# Side-chain replacements in an antibody Fv designed against a DUF7662 domain-containing protein

The target is a DUF7662 domain-containing protein.

Target sequence: MSKYDGLRDHLRTRAGEVTYSLEEVADLVPGGLPPSAYRYPAWWSNGDRTHPHSRSWEDAGYAAYPDLALRRVRFVPAPPTAR

Starting heavy (HC) and light (LC) chains, each numbered sequentially: VH: QVQLTESGPGLVAPSQSLSITCTVSGFSLTDYFVHWVRQPPGKGLEWLVVIFSFGSTNYNSALKSRLSISKDNSKSQVFLKMNSLQTDDTAMYYCARSYSGLYWGQGTTLTVSS VL: DIELTQSPATLSVTPGDSVSLSCRASQSVESALHWYQQKSHESPRLLIKYASTSLSGIPSRFSGSGSGTDFTLSINSVETEDFGMYFCQQKKSEQYTFGGGTKLEIK

Computed backbone of the complex, before any changes:
């Protein structure tokens, strides 16, 4: 469906919090990451249903927290607060 | 320049353990994952294991019970250990940087023989 | 594991011939298939990533095609420097398997 399905599938195999460099995330996505992913923390925003990249990690049960100065992203399991 | 260099014992007796080191330069192990791949003489390539920049790993499922990978980011070194060696573990062992193995080391030969 | 089957095992050609090398996956790998060249006594070199994308510096006579389960590496007008082994690799699954290889040799 989306070029970001590889990231979703990878994250589904992990348990707990994981941290990756941006180059590692790019390697999990055919064609790599767009320039916006390297420049704008907002590209990594959680909850935006119009962005296939945010749906990829959210569908795997994660939220993304970038640190673009250090060129890495932390993926944290989403809080299970739904009733 | 990106370089990867493997070093290992060369010759090991059956049932012993292999320890080989990949020393990297031109990039940081906190930015790229590293694979180990082997090639028996005259045969094809077999992927062994990957270590991601922050320590997550995936192992070849057929070999997982005998393999262990680790690294020391400050020394720019990745370490592969394989236990219970047999003669069919004789191969060239390569380390390779991420993104489909764009950069490969020259390899180090392991011979397992009595 | 996703099994990759390369055919033929050996391909004997004269320089100037054009050839096609096949890689077939046991299940869909979408476009996550890569092609490597390995000359005698050398490390593998990546030629084509994601089925059809050539790396910088790779001669234009090399091209890749296919998706899903059937993939082809084409070499138009083989040169003497092209003889060696060719491997496909899939990265769809976390078991990053290689094909058994095709040997391209001079006839």
């Amino acid at each position: 469906m989306s070029k970001y399905d590889g990231l979703r599938d990878h994250l589904r195999t992990r348990a707990g919090e994981v941290t990756y460099s941006l180059e590692e995330v790019a390697d999990l996505v055919p064609g790599g990451l767009p320039p916006s992913a390297y420049r704008y923390p907002a590209w990594w925003s959680n909850g935006d249903r119009t962005h296939p990249h945010s749906r990829s990690w959210e569908d795997a049960g994660y939220a993304a927290y970038p640190d673009l100065a250090l060129r890495r992203v932390r993926f944290v399991p989403a809080p299970p607060t739904a009733r | 320049q990106v370089q990867l260099t493997e070093s290992g014992p060369g010759l090991v007796a059956p049932s012993q353990s292999l320890s080989i080191t990949c020393t990297v330069s031109g990039f940081s192990l906190t930015d790229y994952f590293v694979h180990w791949v082997r090639q028996p003489p005259g045969k094809g390539l077999e992927w062994l294991v990957v270590i991601f920049s922050f320590g997550s790993t995936n192992y070849n499922s057929a070999l997982k019970s005998r393999l262990s990978i680790s690294k020391d980011n400050s020394k720019s070194q990745v370490f592969l250990k394989m236990n219970s060696l047999q003669t069919d573990d004789t191969a060239m062992y390569y380390c390779a940087r991420s993104y489909s193995g764009l950069y490969w080391g020259q390899g180090t030969t392991l011979t397992v023989s009595s | 594991d996703i099994e990759l089957t390369q055919s033929p095992a050996t391909l004997s050609v004269t320089p100037g011939d054009s050839v096609s090398l096949s890689c077939r996956a046991s299940q869909s790998v979408e476009s996550a298939l890569h092609w490597y060249q390995q000359k005698s006594h050398e490390s593998p070199r990546l030629l084509i990533k994601y089925a059809s994308t050539s790396l910088s510096g790779i001669p234009s006579r090399f091209s890749g095609s296919g998706s899903g389960t059937d993939f082809t590496l084409s070499i138009n007008s083989v040169e003497t420097e092209d003889f060696g082994m060719y491997f496909c690799q899939q990265k769809k699954s976390e078991q990053y398997t290689f094909g058994g290889g095709t040997k391209l040799e001079i006839k």

All structures here are computed, so every effect on binding is a prediction, not a measurement.

## Round 1: HC S56T

HC Ser56, in CDR-H2, hydrogen-bonds to target Arg14. The S56T variant is predicted to lose affinity relative to its parent, the starting design. Its placement is uncertain, but threonine keeps the hydroxyl, so the added methyl may be the problem. The parent stays.

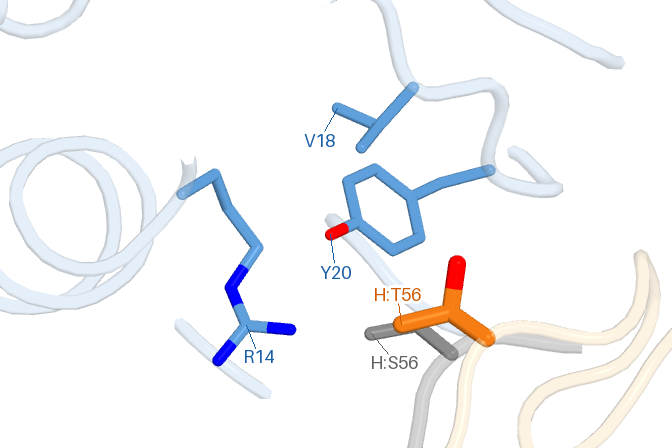
HC S56T near target Arg14, Val18 and Tyr20, with the old side chain gray, the new one orange and target residues blue. In every panel, a dashed line is a polar contact in that particular model; the discussion ignores those that don't recur across predictions.

## Round 2: HC S53R and LC K91N

HC Ser53 hydrogen-bonds to target Glu24 through backbone and side chain, while LC Lys91 has no steady partner. The variant is likely to bind far less avidly than the parent and is dropped. No reliable pose emerges. Arginine may not fit where serine sits, though either replacement could be responsible.

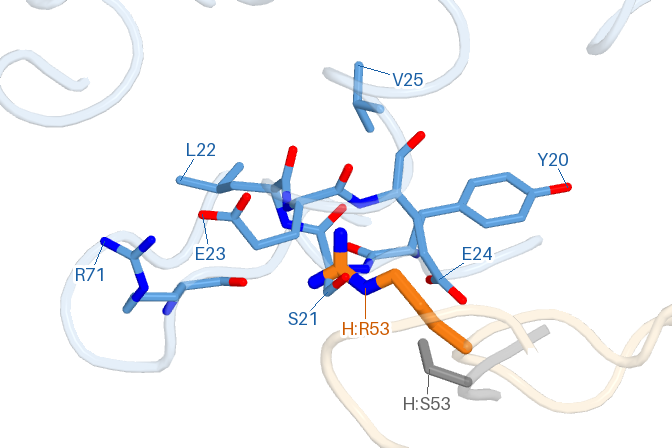
HC S53R, overlaid on the parent's pose, near target Tyr20, Ser21 and Glu24.

## Round 3: HC T57Y

HC Thr57 only grazes target Arg14. For this binder, T57Y is predicted to hinder binding, and the parent stands. The variant cannot be placed with certainty, and so marginal a contact does not explain the loss.

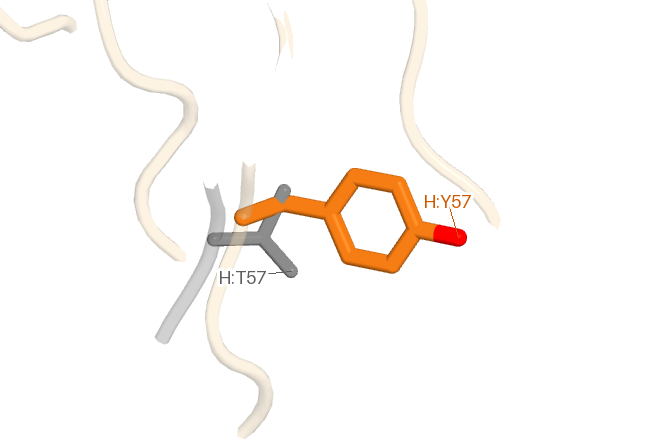
HC T57Y, with no target residue close enough to be drawn.

## Round 4: HC F33I/F52W

HC Phe33 rests against target Glu24 and Asp27, and HC Phe52 against target His10, Tyr20 and Glu24. The pair is computed to be favorable and becomes the parent.

HC Ile33 touches only Glu24, while HC Trp52 keeps its partners and also reaches target Leu28. Elsewhere, LC Glu30 meets target Met1 and LC Glu94 leaves target Thr13. The larger indole plausibly covers more nonpolar surface, but the two replacements are not tested separately.

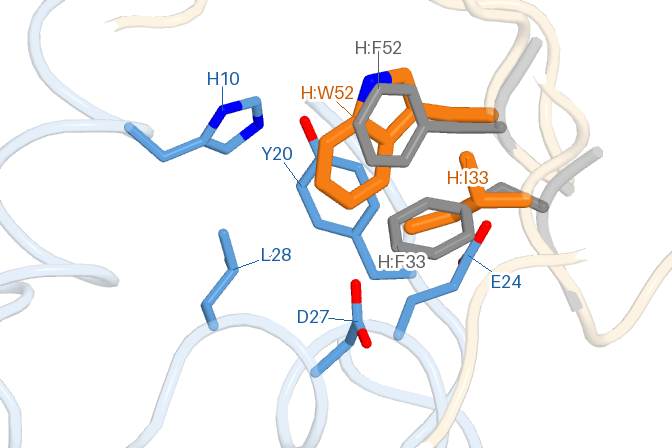
HC F33I/F52W among target His10, Tyr20, Glu24, Asp27 and Leu28.

## Round 5: HC W52V

HC Trp52 spans target His10, Tyr20, Glu24 and Leu28. When W52V is modeled, the complex is greatly destabilized, so tryptophan stays. There is no dependable pose, but valine is probably too small to cover a patch that suits an aromatic ring.

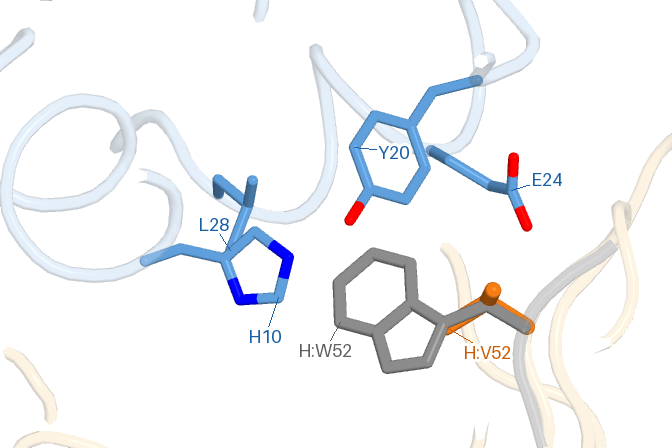
HC W52V, overlaid on the parent's pose, beside target His10, Tyr20, Glu24 and Leu28.

## Round 6: HC S56E and LC Y50M

HC Ser56 now just brushes target Arg14 and Tyr20. LC Tyr50, in CDR-L2, hydrogen-bonds to the target's Asp27 backbone and lies against its Val29 and Pro30. Predicted binding is much weaker than the parent's, and neither replacement is kept. The pose is unresolved. Methionine lacks tyrosine's ring and hydroxyl, but the glutamate may contribute too.

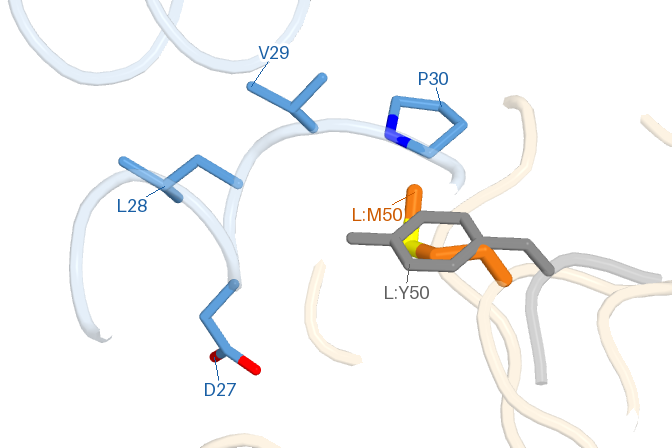
LC Y50M beside target Asp27, Leu28, Val29 and Pro30.

## Round 7: HC D31W and LC Y50F

HC Asp31 makes a backbone hydrogen bond to target Ser21, and LC Tyr50 contacts target Asp27, Val29 and Pro30. This variant is expected to lose a great deal of affinity and is set aside. Its placement is unreliable. Phenylalanine keeps the ring without the hydrogen-bonding hydroxyl, a possible cost that cannot be separated from the bulk of HC Trp31.

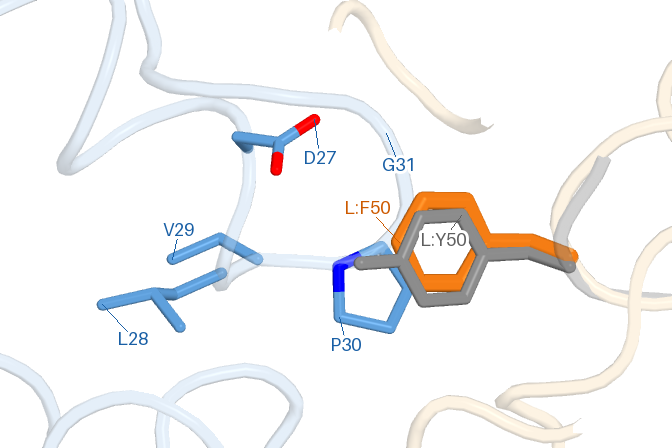
LC Y50F, overlaid on the parent's pose, near target Asp27, Val29 and Pro30.

## Round 8: LC E94L

LC Glu94, in CDR-L3, hydrogen-bonds to target His10 and forms a salt bridge with target Arg14. The E94L variant is likely to bind much less avidly, so the parent remains. The model settles on no clear pose. Leucine can make neither polar interaction, which probably accounts for the loss.

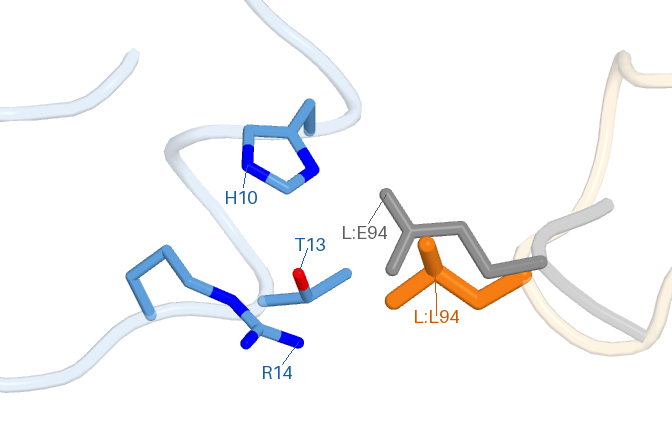
LC E94L, overlaid on the parent's pose, facing target His10, Thr13 and Arg14.

## Round 9: LC E94S

The same LC Glu94, partner of target His10 and Arg14, now becomes serine. E94S is predicted to hinder binding severely and is discarded. Again the pose is uncertain. Serine is polar but short and neutral, so together with leucine it suggests that the site needs glutamate's reach, its charge or both.

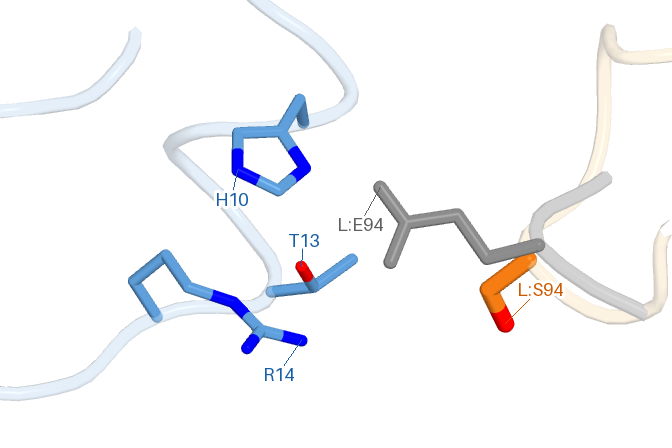
LC E94S, overlaid on the parent's pose, facing target His10, Thr13 and Arg14.

## Round 10: LC K91D

In this parent, LC Lys91 forms a salt bridge with target Asp27. K91D is computed to be strongly unfavorable, and lysine is retained. No trustworthy pose results, but reversing the charge would plausibly turn attraction into repulsion.

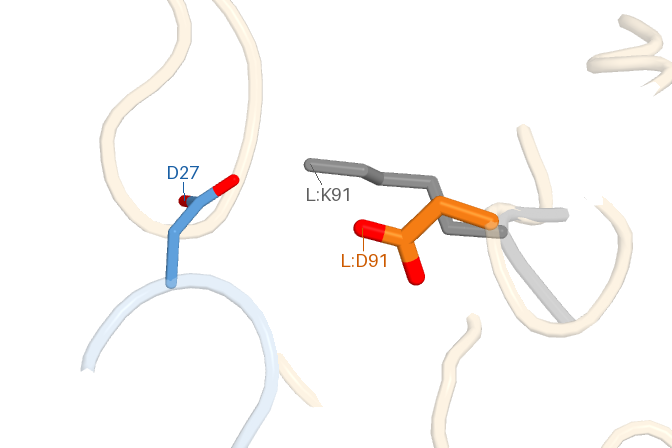
LC K91D, overlaid on the parent's pose, near target Asp27.

## Round 11: HC Y32R

HC Tyr32, in CDR-H1, leans on target Glu23. When Y32R is modeled, the complex is stabilized, and the variant becomes the parent.

HC Arg32 keeps that contact and adds a salt bridge to Glu23, although LC Glu30 loses touch with target Met1. Arginine probably suits this acidic helix because its long chain preserves packing while its tip supplies the opposite charge.

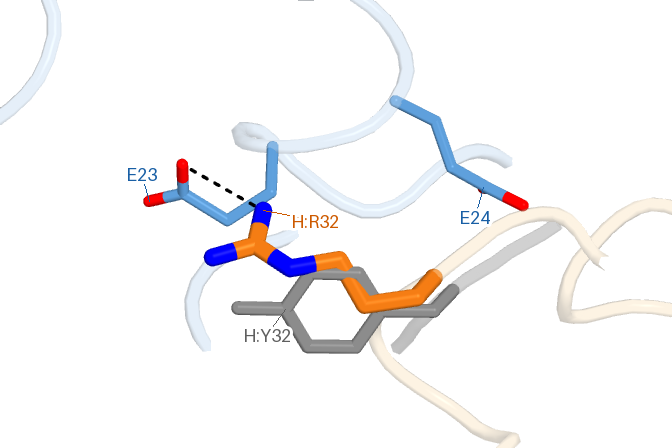
HC Y32R next to target Glu23 and Glu24.

## Round 12: HC S100K

HC Ser100, in CDR-H3, hydrogen-bonds through its backbone to target Asp27. With S100K, predicted binding is weakened, and the parent is unchanged.

HC Lys100 hardly reaches Asp27. That residue also loses its contact with HC Ile33 and its hydrogen bond from the HC Tyr99 backbone. The loop seems to loosen without gaining a salt bridge, so a positive charge near an acid is no guarantee.

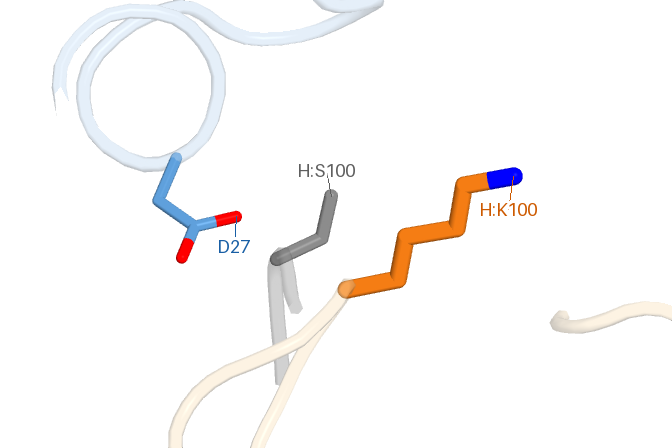
HC S100K near target Asp27.

## Round 13: HC R32K and LC Y50N

HC Arg32 pairs with target Glu23, while LC Tyr50 bonds to the target's Asp27 backbone and covers its Val29 and Pro30. The variant is predicted to lose much of the parent's affinity and goes no further. It has no convincing pose. Since lysine preserves the charge, suspicion falls on the lost tyrosine, though this remains unproven.

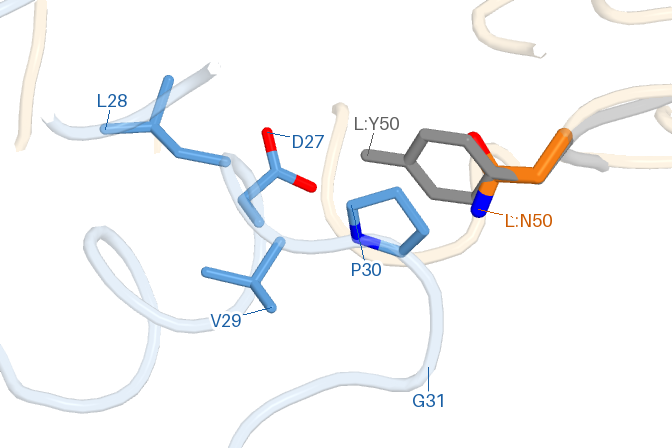
LC Y50N, overlaid on the parent's pose, near target Asp27, Val29 and Pro30.

## Round 14: HC S53D/S98I

HC Ser53 hydrogen-bonds to target Glu24, and HC Ser98 to target Asp27. The double variant is likely to bind far less avidly, so both serines stay. The pose is undetermined. Aspartate would face another acid and isoleucine has no hydroxyl to offer, so either could be at fault.

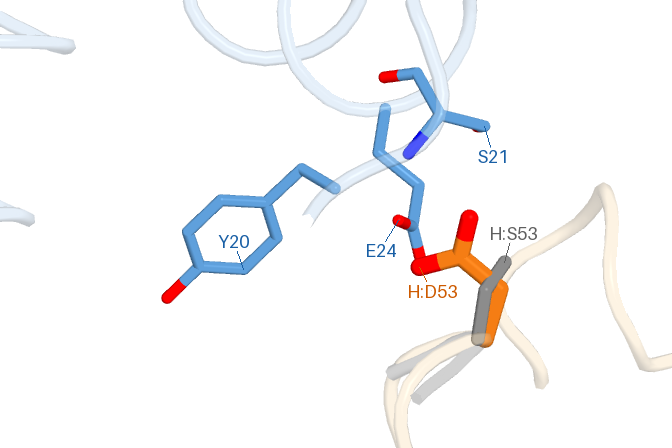
HC S53D, overlaid on the parent's pose, near target Tyr20, Ser21 and Glu24.

## Round 15: HC S100Q

HC Ser100 still offers its backbone hydrogen bond to target Asp27. For this binder, S100Q is predicted to help binding, and it is carried forward.

HC Gln100 keeps that bond and adds others to the backbone of target Ala26, Val29 and Gly31. LC Lys91 gains a bond to the Asp27 backbone and LC Glu30 returns to target Met1, while HC Tyr99 loses its backbone bond to Asp27. Lysine is also long, so the likely advantage is glutamine's amide, which can both donate and accept hydrogen bonds where the target helix ends.

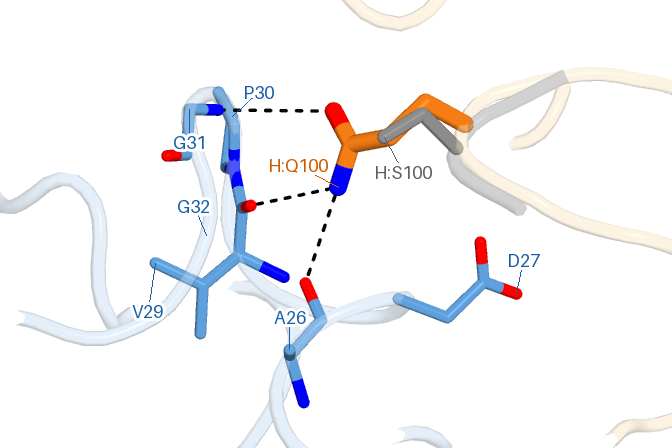
HC S100Q beside target Ala26, Asp27, Val29 and Gly31.

## Round 16: HC I33S/Y99W

HC Ile33 now sits against target Glu24 and Asp27, while HC Tyr99 only skims target Glu23 and Asp27. The pair is computed to be favorable and is adopted.

HC Ser33 makes a backbone hydrogen bond to Glu24, and HC Trp99 settles against target Ala26 and Asp27. LC Glu94 regains target Thr13 but loses its salt bridge to target Arg14, and LC Lys92 comes near the like-charged target Arg8. A smaller residue at HC 33 may let the broad indole seat on the helix, but neither replacement can be credited alone.

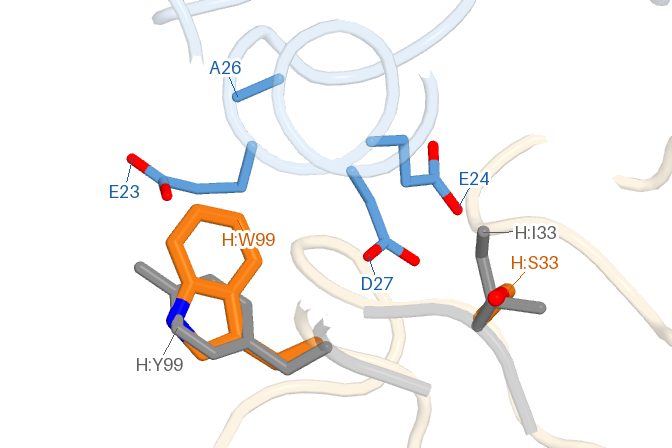
HC I33S/Y99W near target Glu23, Glu24, Ala26 and Asp27.

## The resulting design

The best design carries HC Y32R/F33S/F52W/Y99W/S100Q with the original LC. It is predicted to bind far better than the start, with a confidently modeled interface.

Final sequences: VH: QVQLTESGPGLVAPSQSLSITCTVSGFSLTDRSVHWVRQPPGKGLEWLVVIWSFGSTNYNSALKSRLSISKDNSKSQVFLKMNSLQTDDTAMYYCARSWQGLYWGQGTTLTVSS VL: DIELTQSPATLSVTPGDSVSLSCRASQSVESALHWYQQKSHESPRLLIKYASTSLSGIPSRFSGSGSGTDFTLSINSVETEDFGMYFCQQKKSEQYTFGGGTKLEIK

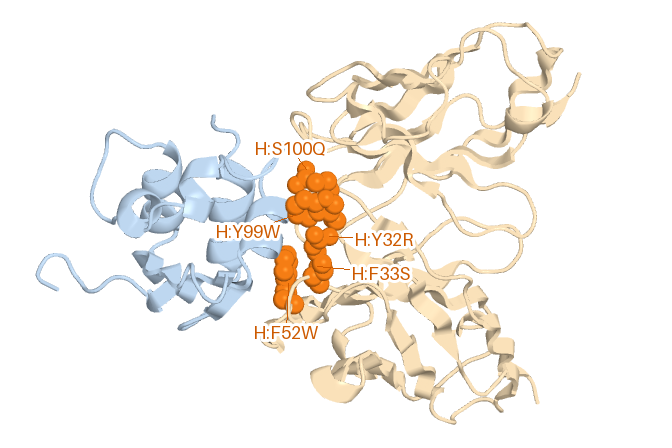
The whole final complex, with the target pale blue, the binder pale orange and side chains that differ from the start as orange spheres.

## What this target wants from a binder

The predictions favor a binder built around the target's acidic helix. Target Glu23 suits arginine at HC 32, and target Glu24 takes hydrogen bonds from HC Ser53 and the HC Ser33 backbone. Target Asp27 is the hub, engaging HC Ser98, HC Trp99, HC Gln100, LC Tyr50 and the positive charge of LC Lys91. Just beyond it, the target's backbone suits a long amide at HC 100.

Aromatic rings are favored alongside: HC Trp52 over target His10, Tyr20 and Leu28, and the never-varied HC Phe54 over target Thr19 to Ser21 and Arg72. Glutamate is preferred at LC 94, facing target His10.

The models argue against shrinking HC 52, neutralizing LC 94, making LC 91 acidic, or introducing HC Thr56, HC Tyr57 or HC Lys100. Replacing HC Ser53 or LC Tyr50 also looks risky, although each was only ever changed alongside another residue.